Biochemist: A tyrosine on one of the target's helices faces both a helix and a loop of our 74-residue minibinder. The target is a bacterial thioesterase family protein.

The target sequence is: MSHQTFAHLHRVTYAECTIGNHVYYSRYLDLLETARGEFFRALGMTFQQWHEHDTVFPVIEANLRYKAAARYDDVLTIEIWLTELERVRMGFSHRICNEKQKLLVEASTLHVCASANDKLKRLPEDLVKKLRPYLAPPAGAT

The starting binder is: MRSRFRERFRAAIRILDDLLDANDFPDDFPPDVTLRLRQDFDGDARISFESDDFELVAVFDRGRLVFLPPRRRS

The predicted pose of the binder on its target:
């Protein structure tokens, strides 16, 4: 069974780059977070709207593999799908490619579902239903 | 009202950027560099940054990031 991916486009700005013309390692975390935010908006309910319903999804793990640099004025495609969708946890994979489809960064994040005061809770069922088409088969996950 | 998880990630990554600048990495992007961050609800966090040549680990201890002794990769 195939899975869907969500894609977000980002043009690299000068402020995101070192003097050596590559995006700061830390800036990629902001790009991933923005892409996840746009993903949730496309699903119909933003992270802020979930927070207003006492539901947050804090990151408890992130792994980034930096394979090649992004440079000023590159247009990046940030693809997102899921690798884990469980009772209280969800895991995302991200791929960042440039316009020549060169792989620049692979990333994963693991999130738990919690209340605003950090008590674990179940992922909302309506969210799980919307996320399931993006869930990759488990046989390739590491 | 900023998330403590986000603040800790940002602090940890700032240290990584500073280390890369301080160590005179070449203008070319270093290949196959891996960053791993992990944190729990109680605020314990671990960050590792590694390549073929080195491993650098920092842990979150009592509100500060503290580097463990560096290890050379064998």

How do they fit together?

Structural biologist: Every structure and binding change here is a computational prediction, not an observation. That tyrosine is Y25, and the binder's L20 and F29 rest against it. The binder's first helix covers target S26 and L29, with salt bridges to D30 and E33. Its first strand pairs through backbone hydrogen bonds with the target strand from I60 to Y66, while binder F5 and F41 flank target P58.

Biochemist: What does D17→P do in the binder's first helix?

Structural biologist: It is predicted to impair binding. D17 hydrogen-bonds to target S26, and with proline the complex cannot be placed reliably. Proline cannot make that bond and lacks the backbone NH a helix needs, so either could be responsible. We keep the starting design.

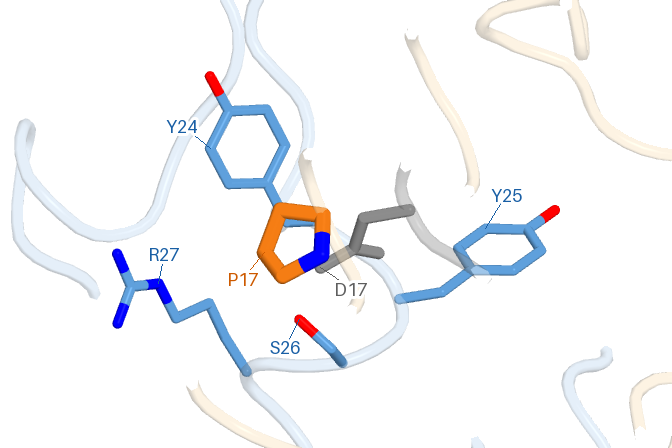
D17→P near target Y24, Y25, S26 and R27, with the old side chain gray, the new one orange and target residues blue. Throughout, dashed lines are the polar contacts of just the one model drawn; the text counts only contacts that most of the models share.

Biochemist: And L37→I, in the first strand?

Structural biologist: That gives a large predicted gain and becomes the current lead. Isoleucine keeps the backbone bond to target A62 and adds packing against target L29. Its branching near the backbone suits strands, which may help seat this one. Elsewhere, binder L16 meets target S26, F25 meets target Y25, and D17 forms a salt bridge with target R27.

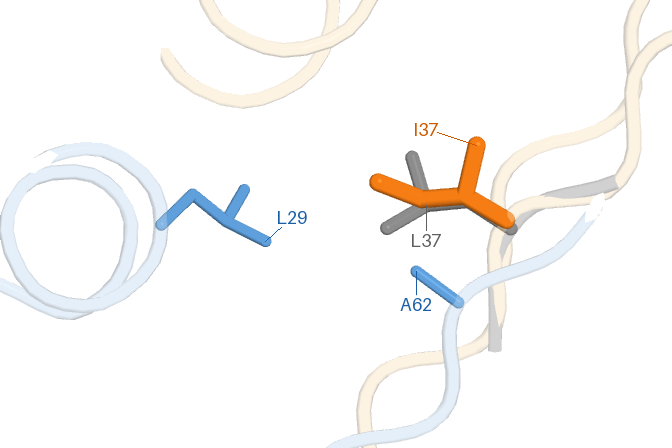
L37→I beside target L29 and A62.

Biochemist: What about R2→N/F5→I/F25→Q?

Structural biologist: This variant is predicted to bind much worse. F5 covers target V56, P58 and D118, whereas isoleucine only grazes V59. Glutamine at 25 gives up the contact with target Y25, and position 2 is marginal either way. Losing the aromatic rings is a plausible cause, but the replacements cannot be separated.

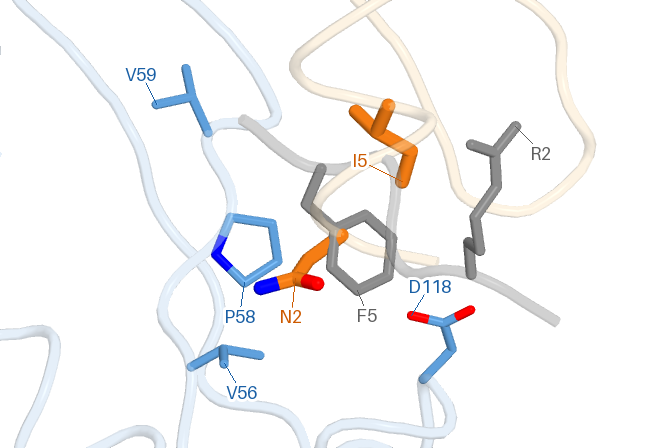
F5→I and R2→N near target V56, P58, V59 and D118, with the old binder overlaid on the new pose.

Biochemist: How does F29→P fare, in the loop before the strand?

Structural biologist: It comes out as a predicted loss. The phenylalanine lies among target H22, Y25, Y66, A68 and A69, while proline reaches only the tyrosines. In this version of the loop, the smaller ring probably leaves the patch underfilled.

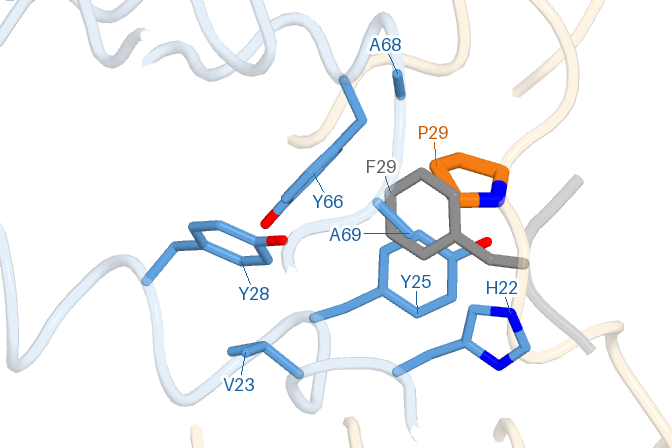
F29→P among target H22, Y25, Y66, A68 and A69.

Biochemist: And F9→A/L20→M/F29→T?

Structural biologist: The predicted loss is large. Alanine hardly reaches target L29, where F9 covers both L29 and V59. Methionine keeps target Y25 but not Y24, and threonine leaves F29's patch, merely brushing target R71. Nonpolar contact thins in several places, so no single replacement can be blamed.

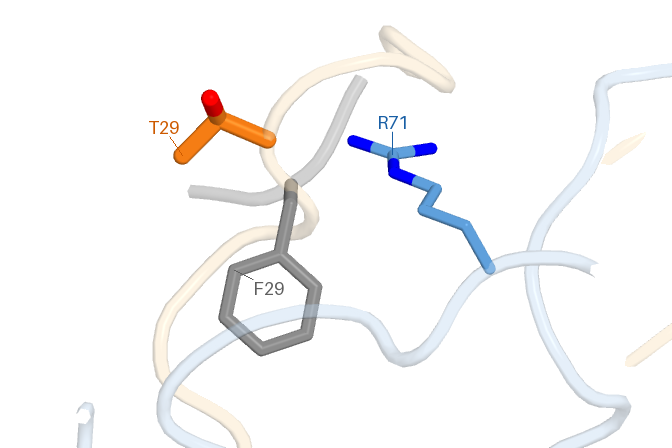
F29→T near target R71, with the old binder overlaid on the new pose.

Biochemist: What happens with D28→P?

Structural biologist: It is predicted to bind worse. Proline sits more closely against target H22 than aspartate does, but the binder's helix trades partners: L16 and D17 leave target S26 for the Y25 region, and R10 loses a salt bridge to target E33. Those changes may outweigh the local contact.

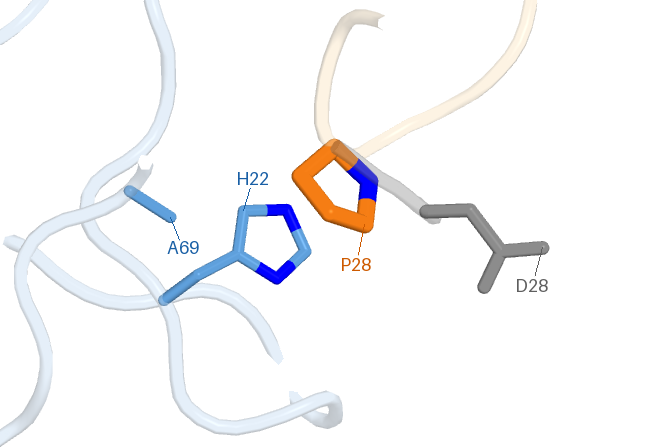
D28→P beside target H22 and A69.

Biochemist: Take M1→R/F29→L/R36→V.

Structural biologist: Together they are predicted to impair binding greatly. Of F29's partners, leucine retains only target Y66. Valine cannot make R36's hydrogen bond to target N63, and position 1 has only glancing contact before and after. Both the loop patch and the strand lose something, and either could matter.

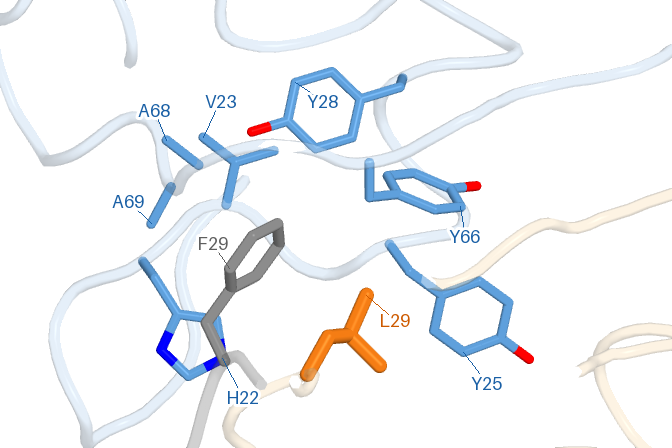
F29→L among target H22, Y25, Y66, A68 and A69.

Biochemist: What comes of F25→I/D27→L/T34→L?

Structural biologist: A large predicted loss, with a shifted pose. Isoleucine loses F25's contact with target Y25. Leucine at 27 keeps a backbone bond to target H22 but exchanges T18 for Y24, and leucine at 34 settles against target R65. The new packing evidently does not compensate for what is disturbed.

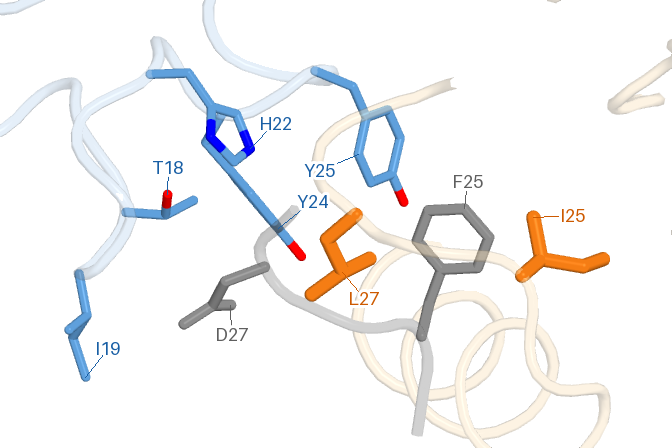
D27→L and F25→I near target T18, H22, Y24 and Y25.

Biochemist: And D27→L by itself?

Structural biologist: Alone, it is predicted to bind much worse. Aspartate touches target T18 and bonds through its backbone to H22, whereas leucine has no lasting partner. Binder I37 also loses target L29, and the helix loses salt bridges. I infer that this small polar residue helps position the loop and the rest of the binder.

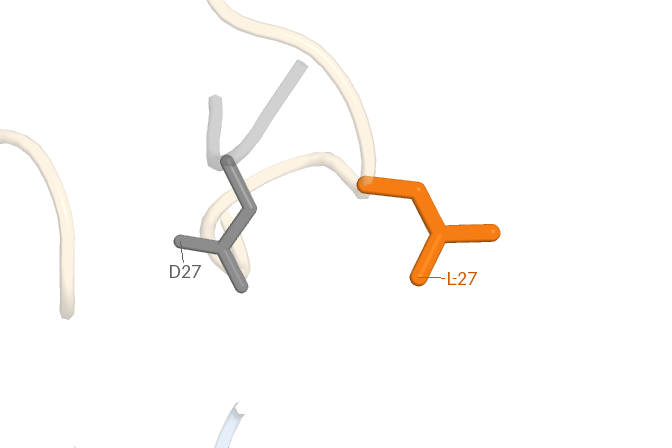
D27→L, with the old binder overlaid on the new pose and no target residue near enough to draw.

Biochemist: What about R6→Q/F25→N/R38→P?

Structural biologist: That is a large predicted loss. In the current lead, R6 forms a salt bridge with target E33, F25 touches target Y25, and R38 lies against target E61. The variant has no dependable pose, so its contacts are unknown. Removing the charge, removing the ring or putting proline in the pairing strand could each contribute.

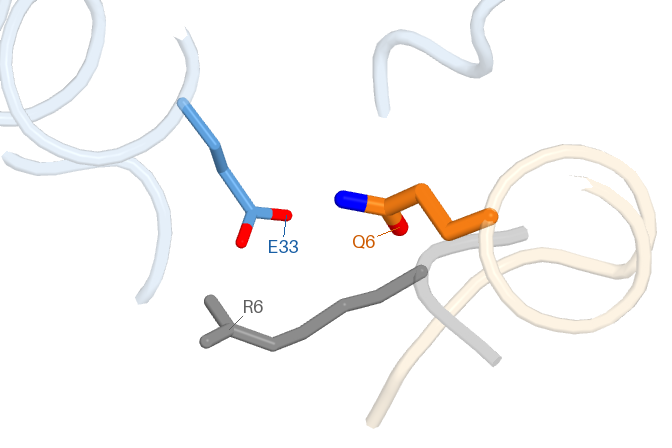
R6→Q near target E33, with the variant overlaid on the earlier design's pose.

Biochemist: How about R4→N/F9→L/L20→M?

Structural biologist: Predicted binding is much worse. Leucine at 9 loses F9's hold on target L29 and V59, and methionine again keeps Y25 without Y24. Asparagine gives up only a faint contact with target D118. This variant shares both a smaller residue at 9 and L20→M with an earlier loss, so both remain suspects.

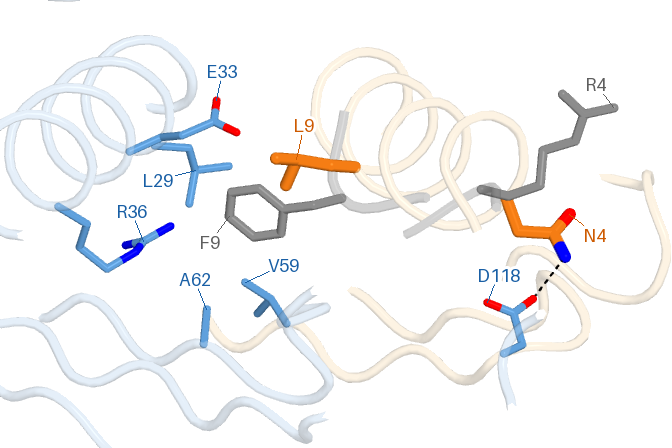
F9→L and R4→N near target L29, E33, V59 and D118.

Biochemist: And L20→K/P30→M/D32→S?

Structural biologist: They are predicted to impair binding substantially. Lysine hydrogen-bonds to target Y25, and methionine spreads over Y25, Y66, A68 and A69, where P30 only skims Y25. However, position 32 loses its backbone bond to target Y66, and the pose shifts, taking F5 off target P58 and F9 off target V59. Filling one patch seems to come at the expense of others.

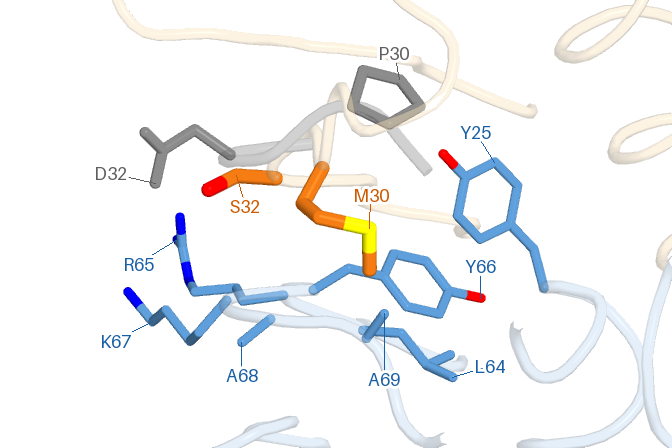
P30→M and D32→S near target Y25, R65, Y66, A68 and A69.

Biochemist: What does F5→N/D28→P/F29→P give?

Structural biologist: A predicted gain, and it becomes the current lead. Asparagine keeps only target P58 among F5's partners. P28 brushes target H22, P29 rests on H22 and Y25, and binder D27 now hydrogen-bonds to target T18 and H22. Each proline is a predicted loss alone, so context matters. Together they may set a favorable loop shape, but the contacts do not establish that, and F5→N is not isolated.

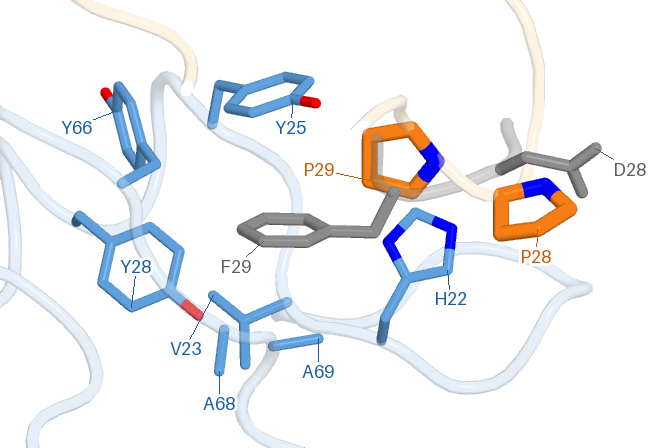
F29→P and D28→P near target H22, Y25, Y66, A68 and A69.

Biochemist: From there, what about R6→E/F41→L/R73→H?

Structural biologist: This variant is predicted to bind worse. Glutamate turns the salt bridge with target E33 into a meeting of negative charges. Leucine keeps target P58, D118 and L120 but loses V112, and position 73 stays off the interface. Repulsion is the likeliest explanation, though the replacements come together.

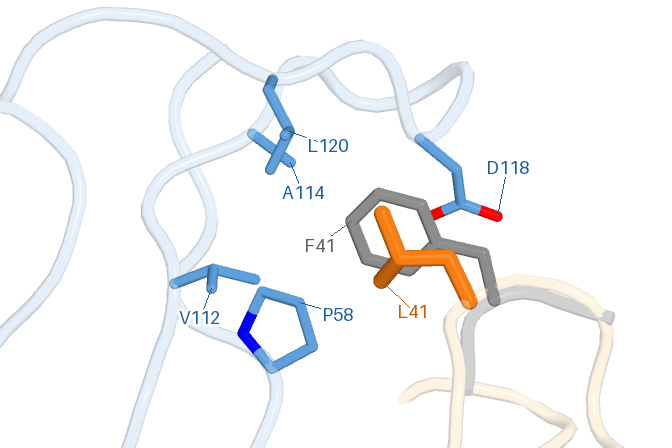
F41→L among target P58, V112, D118 and L120.

Biochemist: And D27→K?

Structural biologist: It is predicted to impair binding. Aspartate hydrogen-bonds to target T18, H22 and the backbone of G20, while lysine finds no stable contact. Together with the leucine result, that suggests this spot prefers a short hydrogen-bond acceptor to a greasy or long, positive side chain.

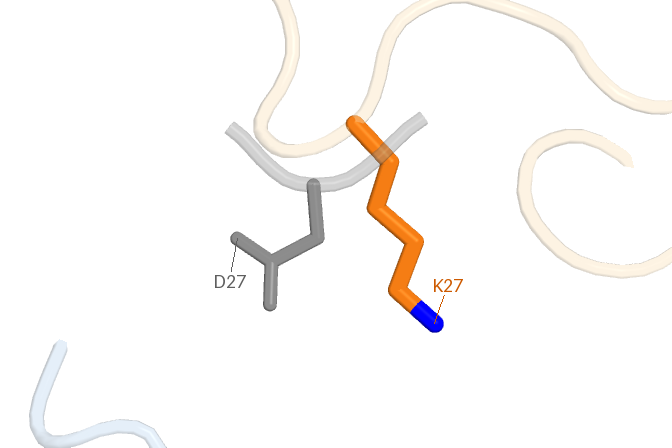
D27→K, with the old binder overlaid on the new pose and no target residue within drawing range.

Biochemist: How does P26→L/P28→R/F41→L do?

Structural biologist: It is predicted to bind better and takes over as the current lead. L26 lightly touches target T18, H22 and Y24, where proline has no regular partner. R28 bonds through its backbone to target H22, and L41 keeps target P58 and D118 while losing V112 and L120. Binder F9 gains target L29 and E33, although F25 leaves target Y25. A reseated loop may explain it, but no replacement earns separate credit. Leucine at 41 is at least tolerated here.

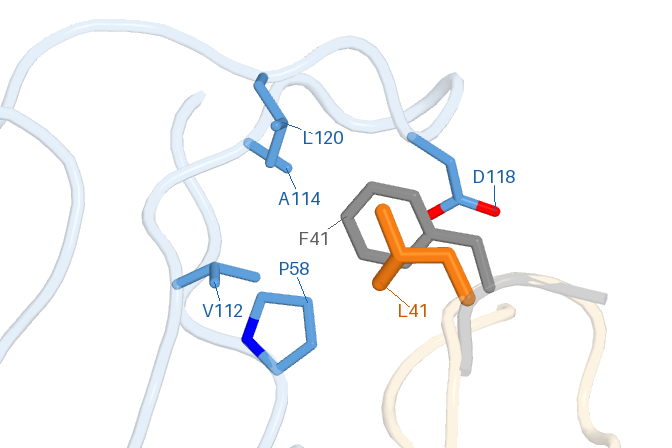
F41→L near target P58, V112, D118 and L120.

Biochemist: What about M1→S/F9→W/F49→E?

Structural biologist: The prediction is a large loss, with no trustworthy pose. In the current lead, M1 touches target H51, F9 covers target L29, E33 and V59, and F49, in the second strand, meets target Y25. Tryptophan may be too bulky, and glutamate brings charge into a nonpolar spot, but the cause is unresolved.

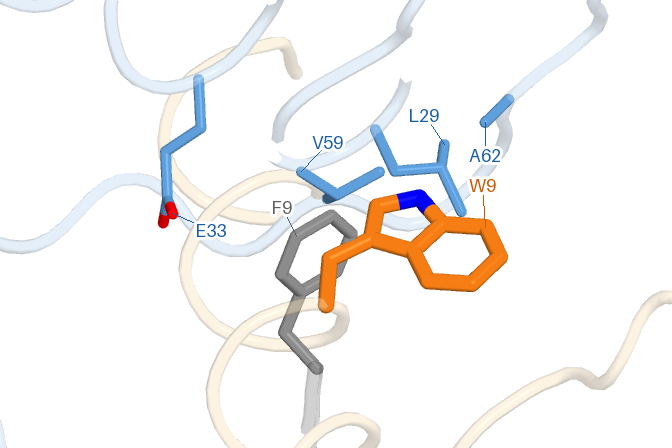
F9→W near target L29, E33, V59 and A62, with the variant overlaid on the earlier design's pose.

Biochemist: And V33→T, in the first strand?

Structural biologist: It is predicted to bind far worse. Threonine keeps the backbone bond to target Y66 but loses valine's packing against Y25 and Y66. The side chains have nearly the same shape, so the likely problem is a hydroxyl where those rings favor a methyl group.

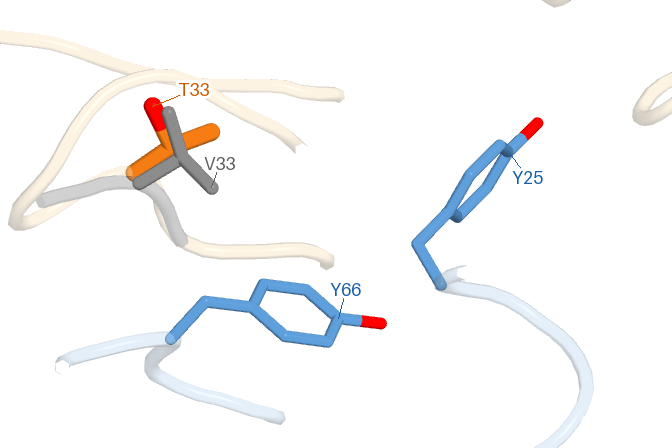
V33→T beside target Y25 and Y66.

Biochemist: Which design comes out best overall?

Structural biologist: The one carrying F5→N/P26→L/D28→R/F29→P/L37→I/F41→L. It is predicted to bind much better than the start, and its modelled interface is confident.

Its sequence is: MRSRNRERFRAAIRILDDLLDANDFLDRPPPDVTLRIRQDLDGDARISFESDDFELVAVFDRGRLVFLPPRRRS

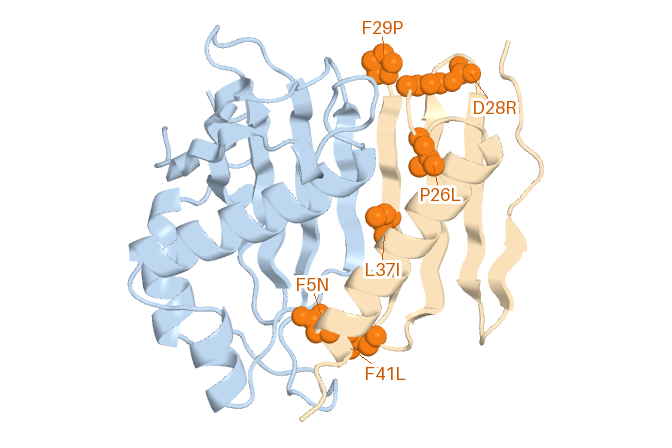
The final complex, with the target pale blue, the binder pale orange and side chains that differ from the start as orange spheres.

Biochemist: So what does this target want from a binder?

Structural biologist: The predictions favor a strand paired with target I60 to Y66 and carrying nonpolar side chains. Binder V33 against the tyrosines and I37 against target L29 have the clearest support, with L35 between them. Target Y25 is surrounded by binder L20, P29, P30, V33 and F49, and P30 also covers the patch that F29 originally occupies.

On the helix, they favor keeping F9 over target L29 and V59, R6 opposite target E33, R10 near target D30, and D17 bonded to target S26. The evidence for F9 and R6 comes only from combined replacements, and R10 is never varied. Near target P58, the smaller N5 and L41 are acceptable.

Aspartate is favored at 27 over leucine or lysine, although it is not among the final design's main contacts. The neighboring loop positions are best judged together. The predictions argue against proline at 17, a polar group at 33, probably a negative charge facing target E33, and extra local packing that displaces the rest of the binder.